Biochemist: The target is a BON domain-containing protein from unclassified Elusimicrobiota.

Target sequence: MFKTRRILSALLLAGLALTAACTRNVQDEDLSDPAVKARIEAQLRGLPDLDMRYVSVDVNSGTATISGIVSTREQQRTIDRVARRTRGVEQVLNNLLIQE

Starting minibinder: SLSENESPKEQKQIMKDFRKALKEVERAIKEREGRKFSSKEKRTFRKLKRYARVFKSLVQKGDPKNLDLLEHAYIQILKMMKRL

Backbone model:
């Protein structure tokens, strides 16, 4: 009885160590201000009909300030939502202007 | 595109021109404070002040990547001032 349980415990510990190694790699993502800014900008470039020449992103200690001019309130809301969902963003300050 | 097609020296000069433009915009807003406006003109003046605040913030940062945004904001400011 003791030998069987010791073997089972060793297999469980080995499997746990393998899981921990995989989890550690996922948690190494860069959350610095420049990296978070680049991540926001990359996500915004994926939005249809958004002209990135007229959008400015600044990140400071997890606070993203989004400045610019957009065509619609829908664009403003979508940019706000995308920025808030970006990893490393704790707060969004929305300074977007709507041109009509 | 000012951000793509202008040399660094030209971008620096254009940024200096926007700093001068900011002083002119601030003066123009101050001259219009206290005027009697229609309801439409009051809405336009509030919008003008919002644009000027964003314009000022971008001018103060001085980042040449924002030159196209600065130009666009300035054009909108001039259009609103013409309506007032």
């Amino acid at each position: 009885m003791f030998k069987t349980r010791r073997i089972l415990s060793a297999l469980l510990l080995a499997g746990l160590a393998l899981t921990a190694a995989c989890t550690r790699n996922v948690q190494d993502e860069d959350l610095s201000d420049p990296a978070v800014k680049a991540r926001i900008e990359a996500q915004l470039r994926g939005l249809p009909d958004l002209d990135m020449r007229y959008v400015s992103v600044d990140v400071n200690s997890g606070t993203a300030t989004i400045s610019g001019i957009v065509s619609t309130r829908e664009q403003q809301r979508t940019i706000d939502r995308v920025a808030r969902r970006t990893r490393g963003v704790e707060q969004v300050l929305n300074n977007l202007l709507i041109q009509e | 595109s000012l951000s793509e097609n202008e040399s660094p020296k030209e971008q620096k000069q254009i940024m200096k021109d926007f700093r001068k433009a900011l002083k002119e915009v601030e003066r123009a807003i101050k001259e219009r404070e206290g005027r009697k406006f229609s309801s439409k003109e009051k809405r336009t003046f509030r919008k003008l002040k919002r644009y000027a605040r964003v314009f000022k913030s971008l001018v103060q940062k001085g980042d040449p990547k924002n030159l196209d945004l600065l130009e666009h904001a300035y054009i909108q400011i001039l259009k609103m001032m013409k309506r007032l």

Structural biologist: Every structure here, and every gain, loss or unchanged result, is a computational estimate rather than a measurement.

Biochemist: The first round makes Y51L, L58I and H72Y in the binder. Keep or toss?

Structural biologist: Toss; predicted binding worsens greatly. In helix 2, Leu51 still lies against the target's strand residues Ile69 and Leu97, and position 58 stays marginal. In helix 3, Tyr72 keeps the histidine's packing but loses its hydrogen bond to target Gln99. Binder Val54 also leaves Leu97. Either loss could matter, but the replacements can't be judged separately.

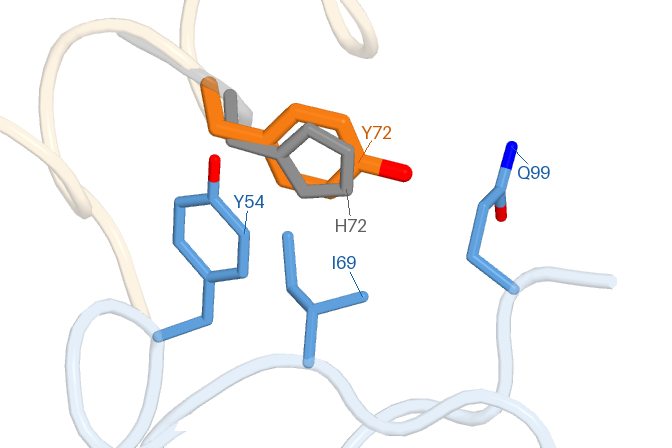
H72Y beside target Tyr54, Ile69 and Gln99, with the old side chain gray, the new one orange and target residues blue. Each close-up shows one of several predicted models, with close polar atoms joined by dashes; the text goes by what most predictions agree on, which may be fewer bonds.

Biochemist: I'm worried M15F with Y51M might wreck binding. Should I be?

Structural biologist: No, predicted binding stays about level. Position 15, in helix 1, has no stable target contact either way. Flexible, nonpolar Met51 covers target Ile69 and Leu97 as tyrosine does. Binder Lys47, Gln76 and Met80 pick up contacts with the target's terminal Glu100, without a net benefit, so the parent sequence stays.

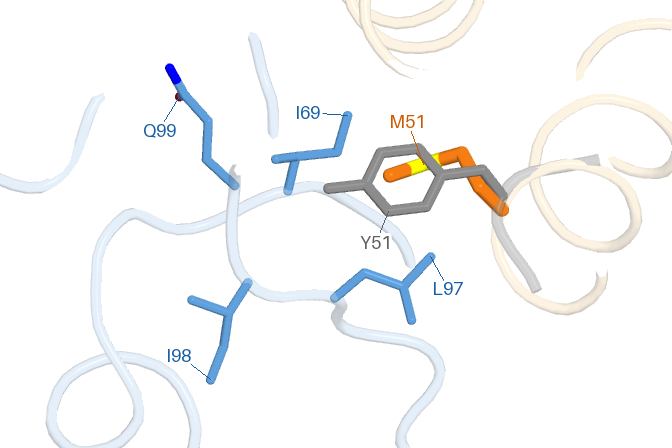
Y51M with target Ile69, Leu97, Ile98 and Gln99.

Biochemist: What's the binding outcome of K47F, Y51H and Q76R?

Structural biologist: A large predicted reduction, and we discard them. The model can't place this binder reliably, so there are no new contacts to read. In the parent sequence, Lys47 and Gln76 only graze the target's tail. The more polar histidine may suit the Ile69 and Leu97 patch poorly, but that is a guess.

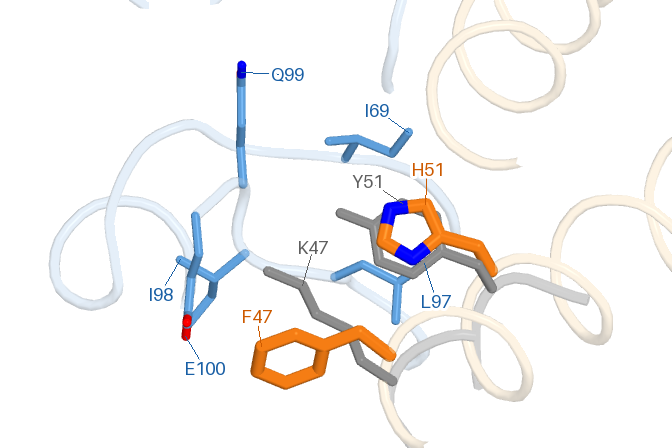
Y51H and K47F with target Ile69, Leu97 and Ile98 through Glu100.

Biochemist: Any binding benefit from R50Q, K61D and Q76R?

Structural biologist: None; the set is a serious predicted liability. Gln50 rests more fully on target Leu97, and Arg76 brushes Glu100 instead of Gln99. The likelier trouble is in helix 2, where Lys61 forms a salt bridge with Asp58 on a target strand. Aspartate trades that attraction for neighboring negative charges.

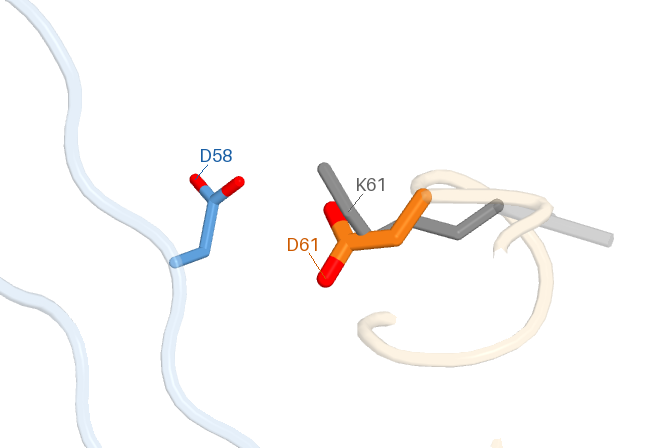
K61D beside target Asp58.

Biochemist: In the model, does K61E alone tighten or loosen the complex?

Structural biologist: It loosens the modelled complex sharply, so Lys61 stays. Glutamate loses both the packing and the salt bridge with target Asp58, and presents a like charge. Binder Lys47 gains a bridge to Glu100, while binder Lys65 comes near the target's positive Lys37. As a lone replacement, this supports the idea that Asp58 favors a positive partner.

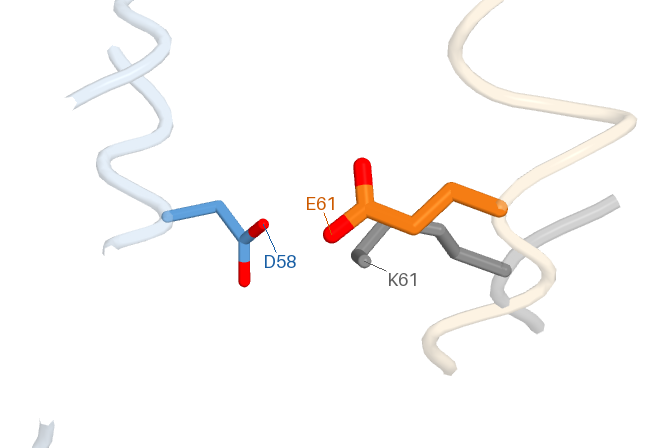
K61E beside target Asp58.

Biochemist: How do N66S and D68S look for binding?

Structural biologist: Poor; predicted binding deteriorates badly, with no dependable placement, and neither is kept. Both sit in helix 3. Asn66 normally hydrogen bonds to target Ser56, whereas Asp68 only skims the loop at Arg53 and Tyr54. Serine may be too short to reach Ser56, though the pair doesn't isolate that.

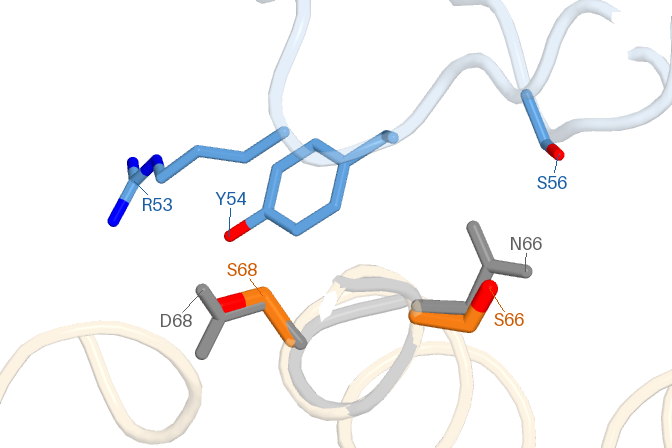
D68S and N66S with target Arg53, Tyr54 and Ser56.

Biochemist: R50K with K65E: keep or toss?

Structural biologist: Keep; predicted binding improves, and this becomes the parent sequence. Position 50 remains positive and hardly meets target Leu97. In helix 3, Lys65 has no steady partner, but Glu65 forms a salt bridge with Lys37 on a target helix. That plausibly outweighs repulsion from nearby target Glu41, although R50K may contribute too.

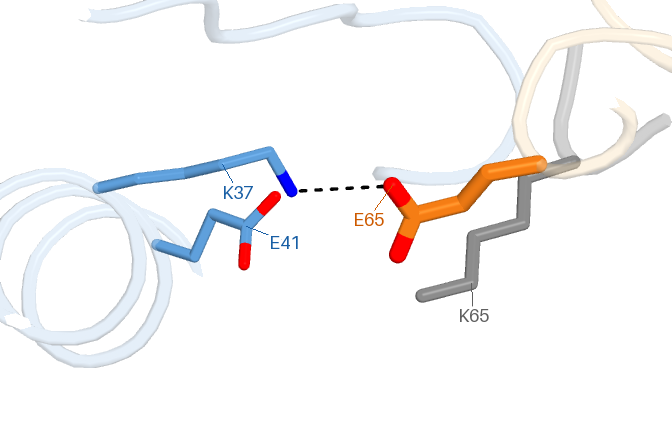
K65E with target Lys37 and Glu41.

Biochemist: Should I worry that Y51F might wreck binding?

Structural biologist: No, it is predicted to enhance it, and we carry it forward. Phenylalanine keeps the ring against target Ile69 and Leu97 without the hydroxyl, which may suit these nonpolar neighbors. The binder also engages the target's tail: Lys47 hydrogen bonds to the Ile98 backbone, Gln76 to the Glu100 backbone, and Arg83 settles against Glu100. The gain could come partly from those contacts.

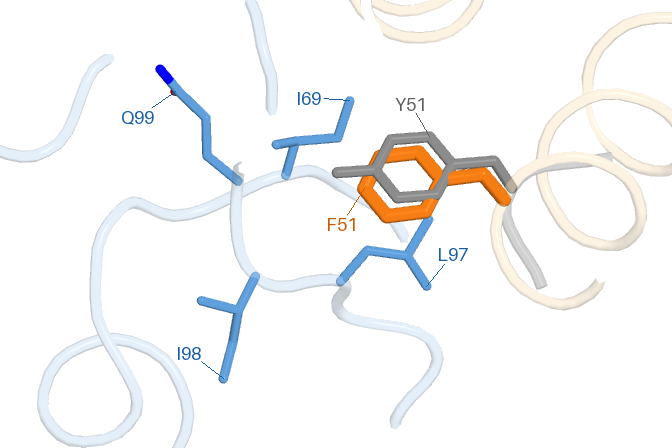
Y51F with target Ile69, Leu97, Ile98 and Gln99.

Biochemist: What comes of F51D, D68E and R83Y?

Structural biologist: A steep fall in predicted binding, with no trustworthy arrangement of the complex. We keep the parent sequence. Aspartate would put a charge on the target's nonpolar patch, and tyrosine can't reproduce the salt bridge from Arg83, in helix 3, to target Glu100. D68E looks milder, merely lengthening a peripheral acid, but its share is unknown.

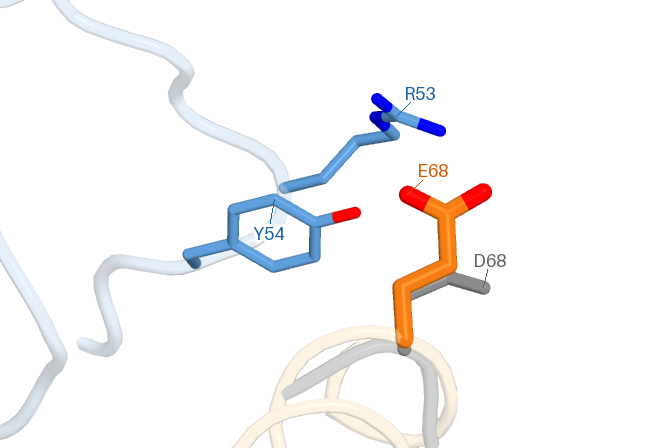
D68E near target Arg53 and Tyr54, with the variant laid onto the earlier design's pose.

Biochemist: Any benefit from F51R, L58M and M80W?

Structural biologist: None; predicted binding is far weaker, the docking is uncertain, and all are dropped. Arginine would also bring charge to target Ile69 and Leu97. Tryptophan adds bulk where Met80 leans on target Glu100, while Leu58 has only glancing contact to lose. Charge at 51 is a reasonable suspect, without being singled out.

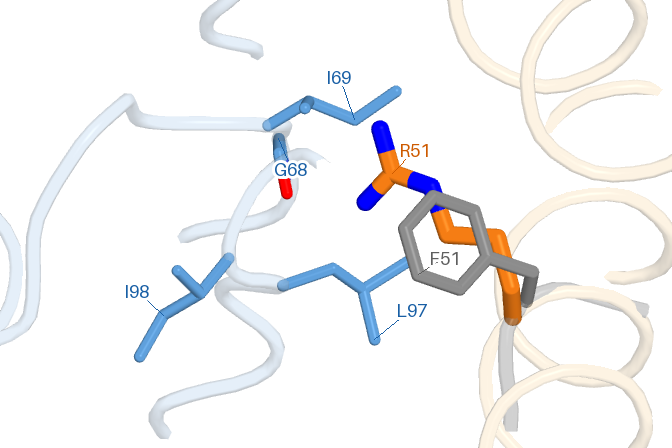
F51R near target Gly68, Ile69, Leu97 and Ile98, with the variant laid onto the earlier design's pose.

Biochemist: Do A73M and Y74R tighten or loosen the complex?

Structural biologist: Neither; predicted binding is about the same, so they aren't adopted. In helix 3, methionine reaches target Ile69, which alanine scarcely touches, and position 74 makes no lasting contact. Binder Leu58 gains packing on target Ser67, but Lys61 loses its packing on Asp58. These changes may offset each other.

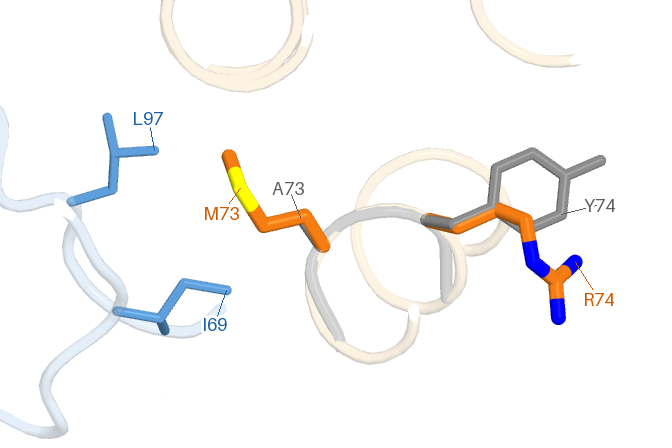
A73M and Y74R with target Ile69 and Leu97.

Biochemist: How do D68Y, M80N and R83K look?

Structural biologist: Poor; expected binding drops heavily, and they are set aside. With no credible placement, I can only reason from the parent sequence. Tyrosine might crowd the target's loop at Arg53 and Tyr54. Asparagine and lysine could loosen the hold of Met80 and Arg83 on target Glu100, even though lysine preserves the charge.

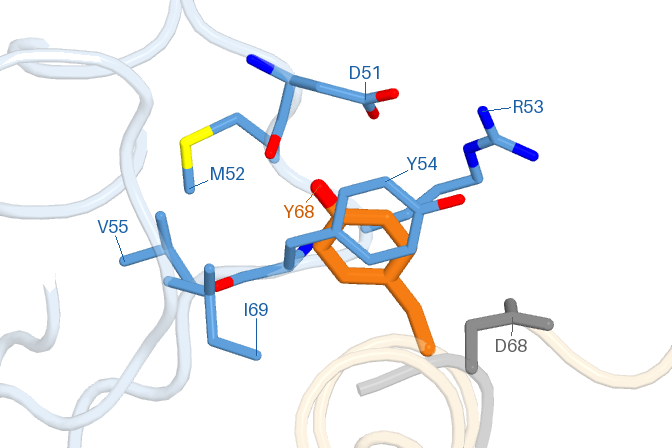
D68Y near target Asp51 through Val55 and Ile69, with the variant laid onto the earlier design's pose.

Biochemist: K61H, D68I and H72T: keep or toss?

Structural biologist: Toss; predicted binding worsens. Ile68 now nestles against target Arg53 and Tyr54, Thr72 retains packing on Tyr54 and Ile69, and binder Val54 reaches target Asn95. But histidine, shorter than lysine and usually neutral, loses the salt bridge to target Asp58. The added packing seems not to repay that, consistent with K61E.

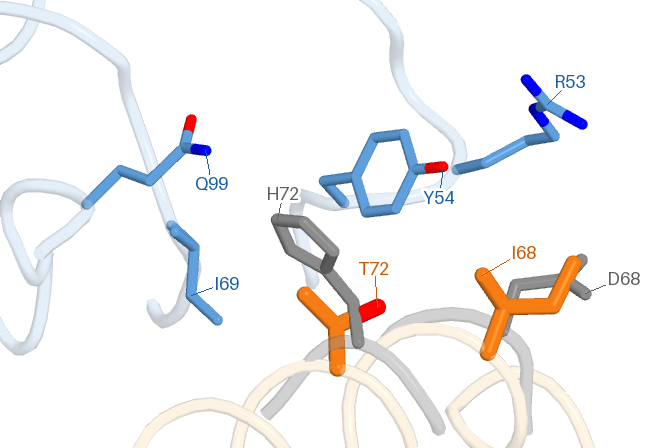
H72T and D68I with target Arg53, Tyr54, Ile69 and Gln99.

Biochemist: I'm worried about K47Y by itself. Should I be?

Structural biologist: Yes, binding is predicted to worsen considerably, so it isn't kept. From helix 2, Lys47 hydrogen bonds to the target's Ile98 backbone and pairs with Glu100. Tyrosine only packs against Ile98. The binder shifts, and its Gln76 and Arg83 lose their hold on Glu100 too. In this setting, lysine appears to anchor the contacts along the target's tail.

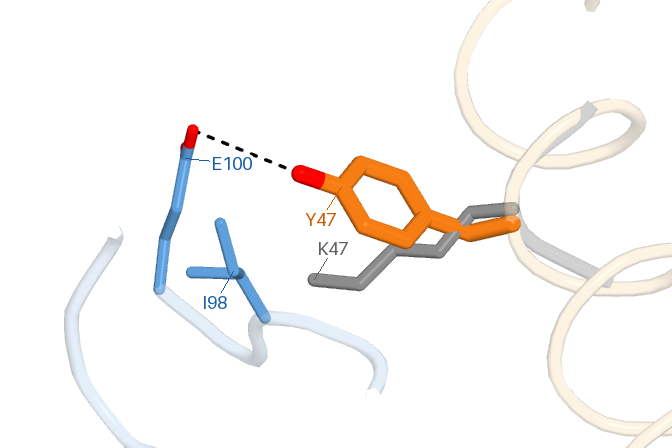
K47Y with target Ile98 and Glu100, with the old binder laid onto the new pose.

Biochemist: What's the outcome of K47E, K50E and L69Y?

Structural biologist: A major predicted reduction, with no convincing bound position, and the parent sequence stands. Two positive charges in helix 2 turn negative, and Glu47 could repel target Glu100. In helix 3, Leu69 fits against target Tyr54, Gly68 and Ile69, where tyrosine may be too large. I can't apportion the damage.

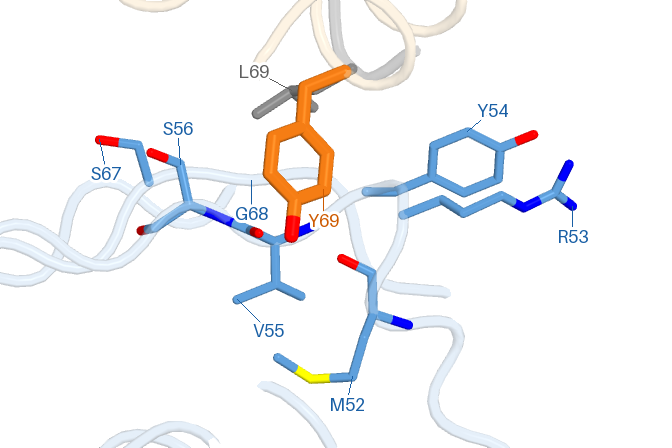
L69Y near target Met52 through Ser56, Ser67 and Gly68, with the variant laid onto the earlier design's pose.

Biochemist: Any binding benefit from K47Y, F51M and A73M together?

Structural biologist: Yes, a predicted benefit, and all three are kept. Tyr47 lacks lysine's salt bridge, but here it preserves the hydrogen bond to the target's Ile98 backbone and lies against Leu97 and Glu100. Met51 packs on Leu97 without Ile69, and Met73 only brushes both.

Elsewhere, binder Leu58 meets target Ser67, and Gln76 switches its hydrogen bond from the Glu100 backbone to Gln99. Binder Leu69 and His72 give up packing on target Ile69. Since K47Y alone fares so badly, its effect depends on its companions. Perhaps flexible Met51 makes room for the ring, but neither methionine's role is isolated.

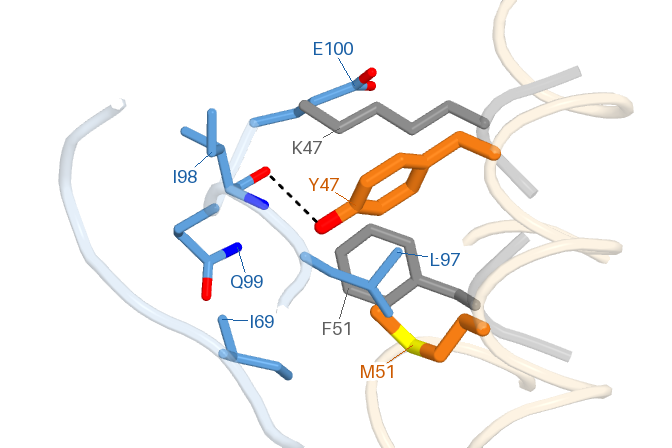
K47Y and F51M with target Ile69 and Leu97 through Glu100.

Biochemist: Which design comes out best overall?

Structural biologist: That last one, carrying K47Y, R50K, Y51M, K65E and A73M relative to the start. Its predicted binding is far better than the starting binder's, and its interface is modelled with confidence.

Final sequence: SLSENESPKEQKQIMKDFRKALKEVERAIKEREGRKFSSKEKRTFRYLKKMARVFKSLVQKGDPENLDLLEHMYIQILKMMKRL

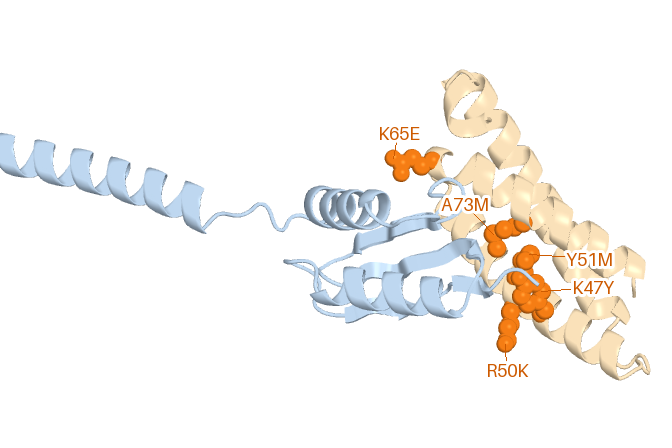
The final complex, with the target pale blue, the binder pale orange and side chains that differ from the start as orange spheres.

Biochemist: So what does this target want from a binder?

Structural biologist: The predictions favor nonpolar packing backed by matched charges and hydrogen bonds, all from helices 2 and 3. Position 51 does best with phenylalanine or methionine against target Leu97. Lys61 supplies a positive partner for target Asp58, and Glu65 a negative one for target Lys37. Position 47 should reach the target's Ile98 backbone, using lysine, or tyrosine when accompanied by Met51 and Met73.

The best model also has Leu69 and His72 packed on target Tyr54, Leu58 on target Ser67, and hydrogen bonds from Asn66 to target Ser56 and Gln76 to target Gln99, though none of those is tested alone.

The clearest things to avoid are an acid at 61 and tyrosine at 47 without its companions. Charge at 51, serine at 66 and a bulky ring at 69 also look unfavorable in the predictions, but that evidence comes only from combined replacements.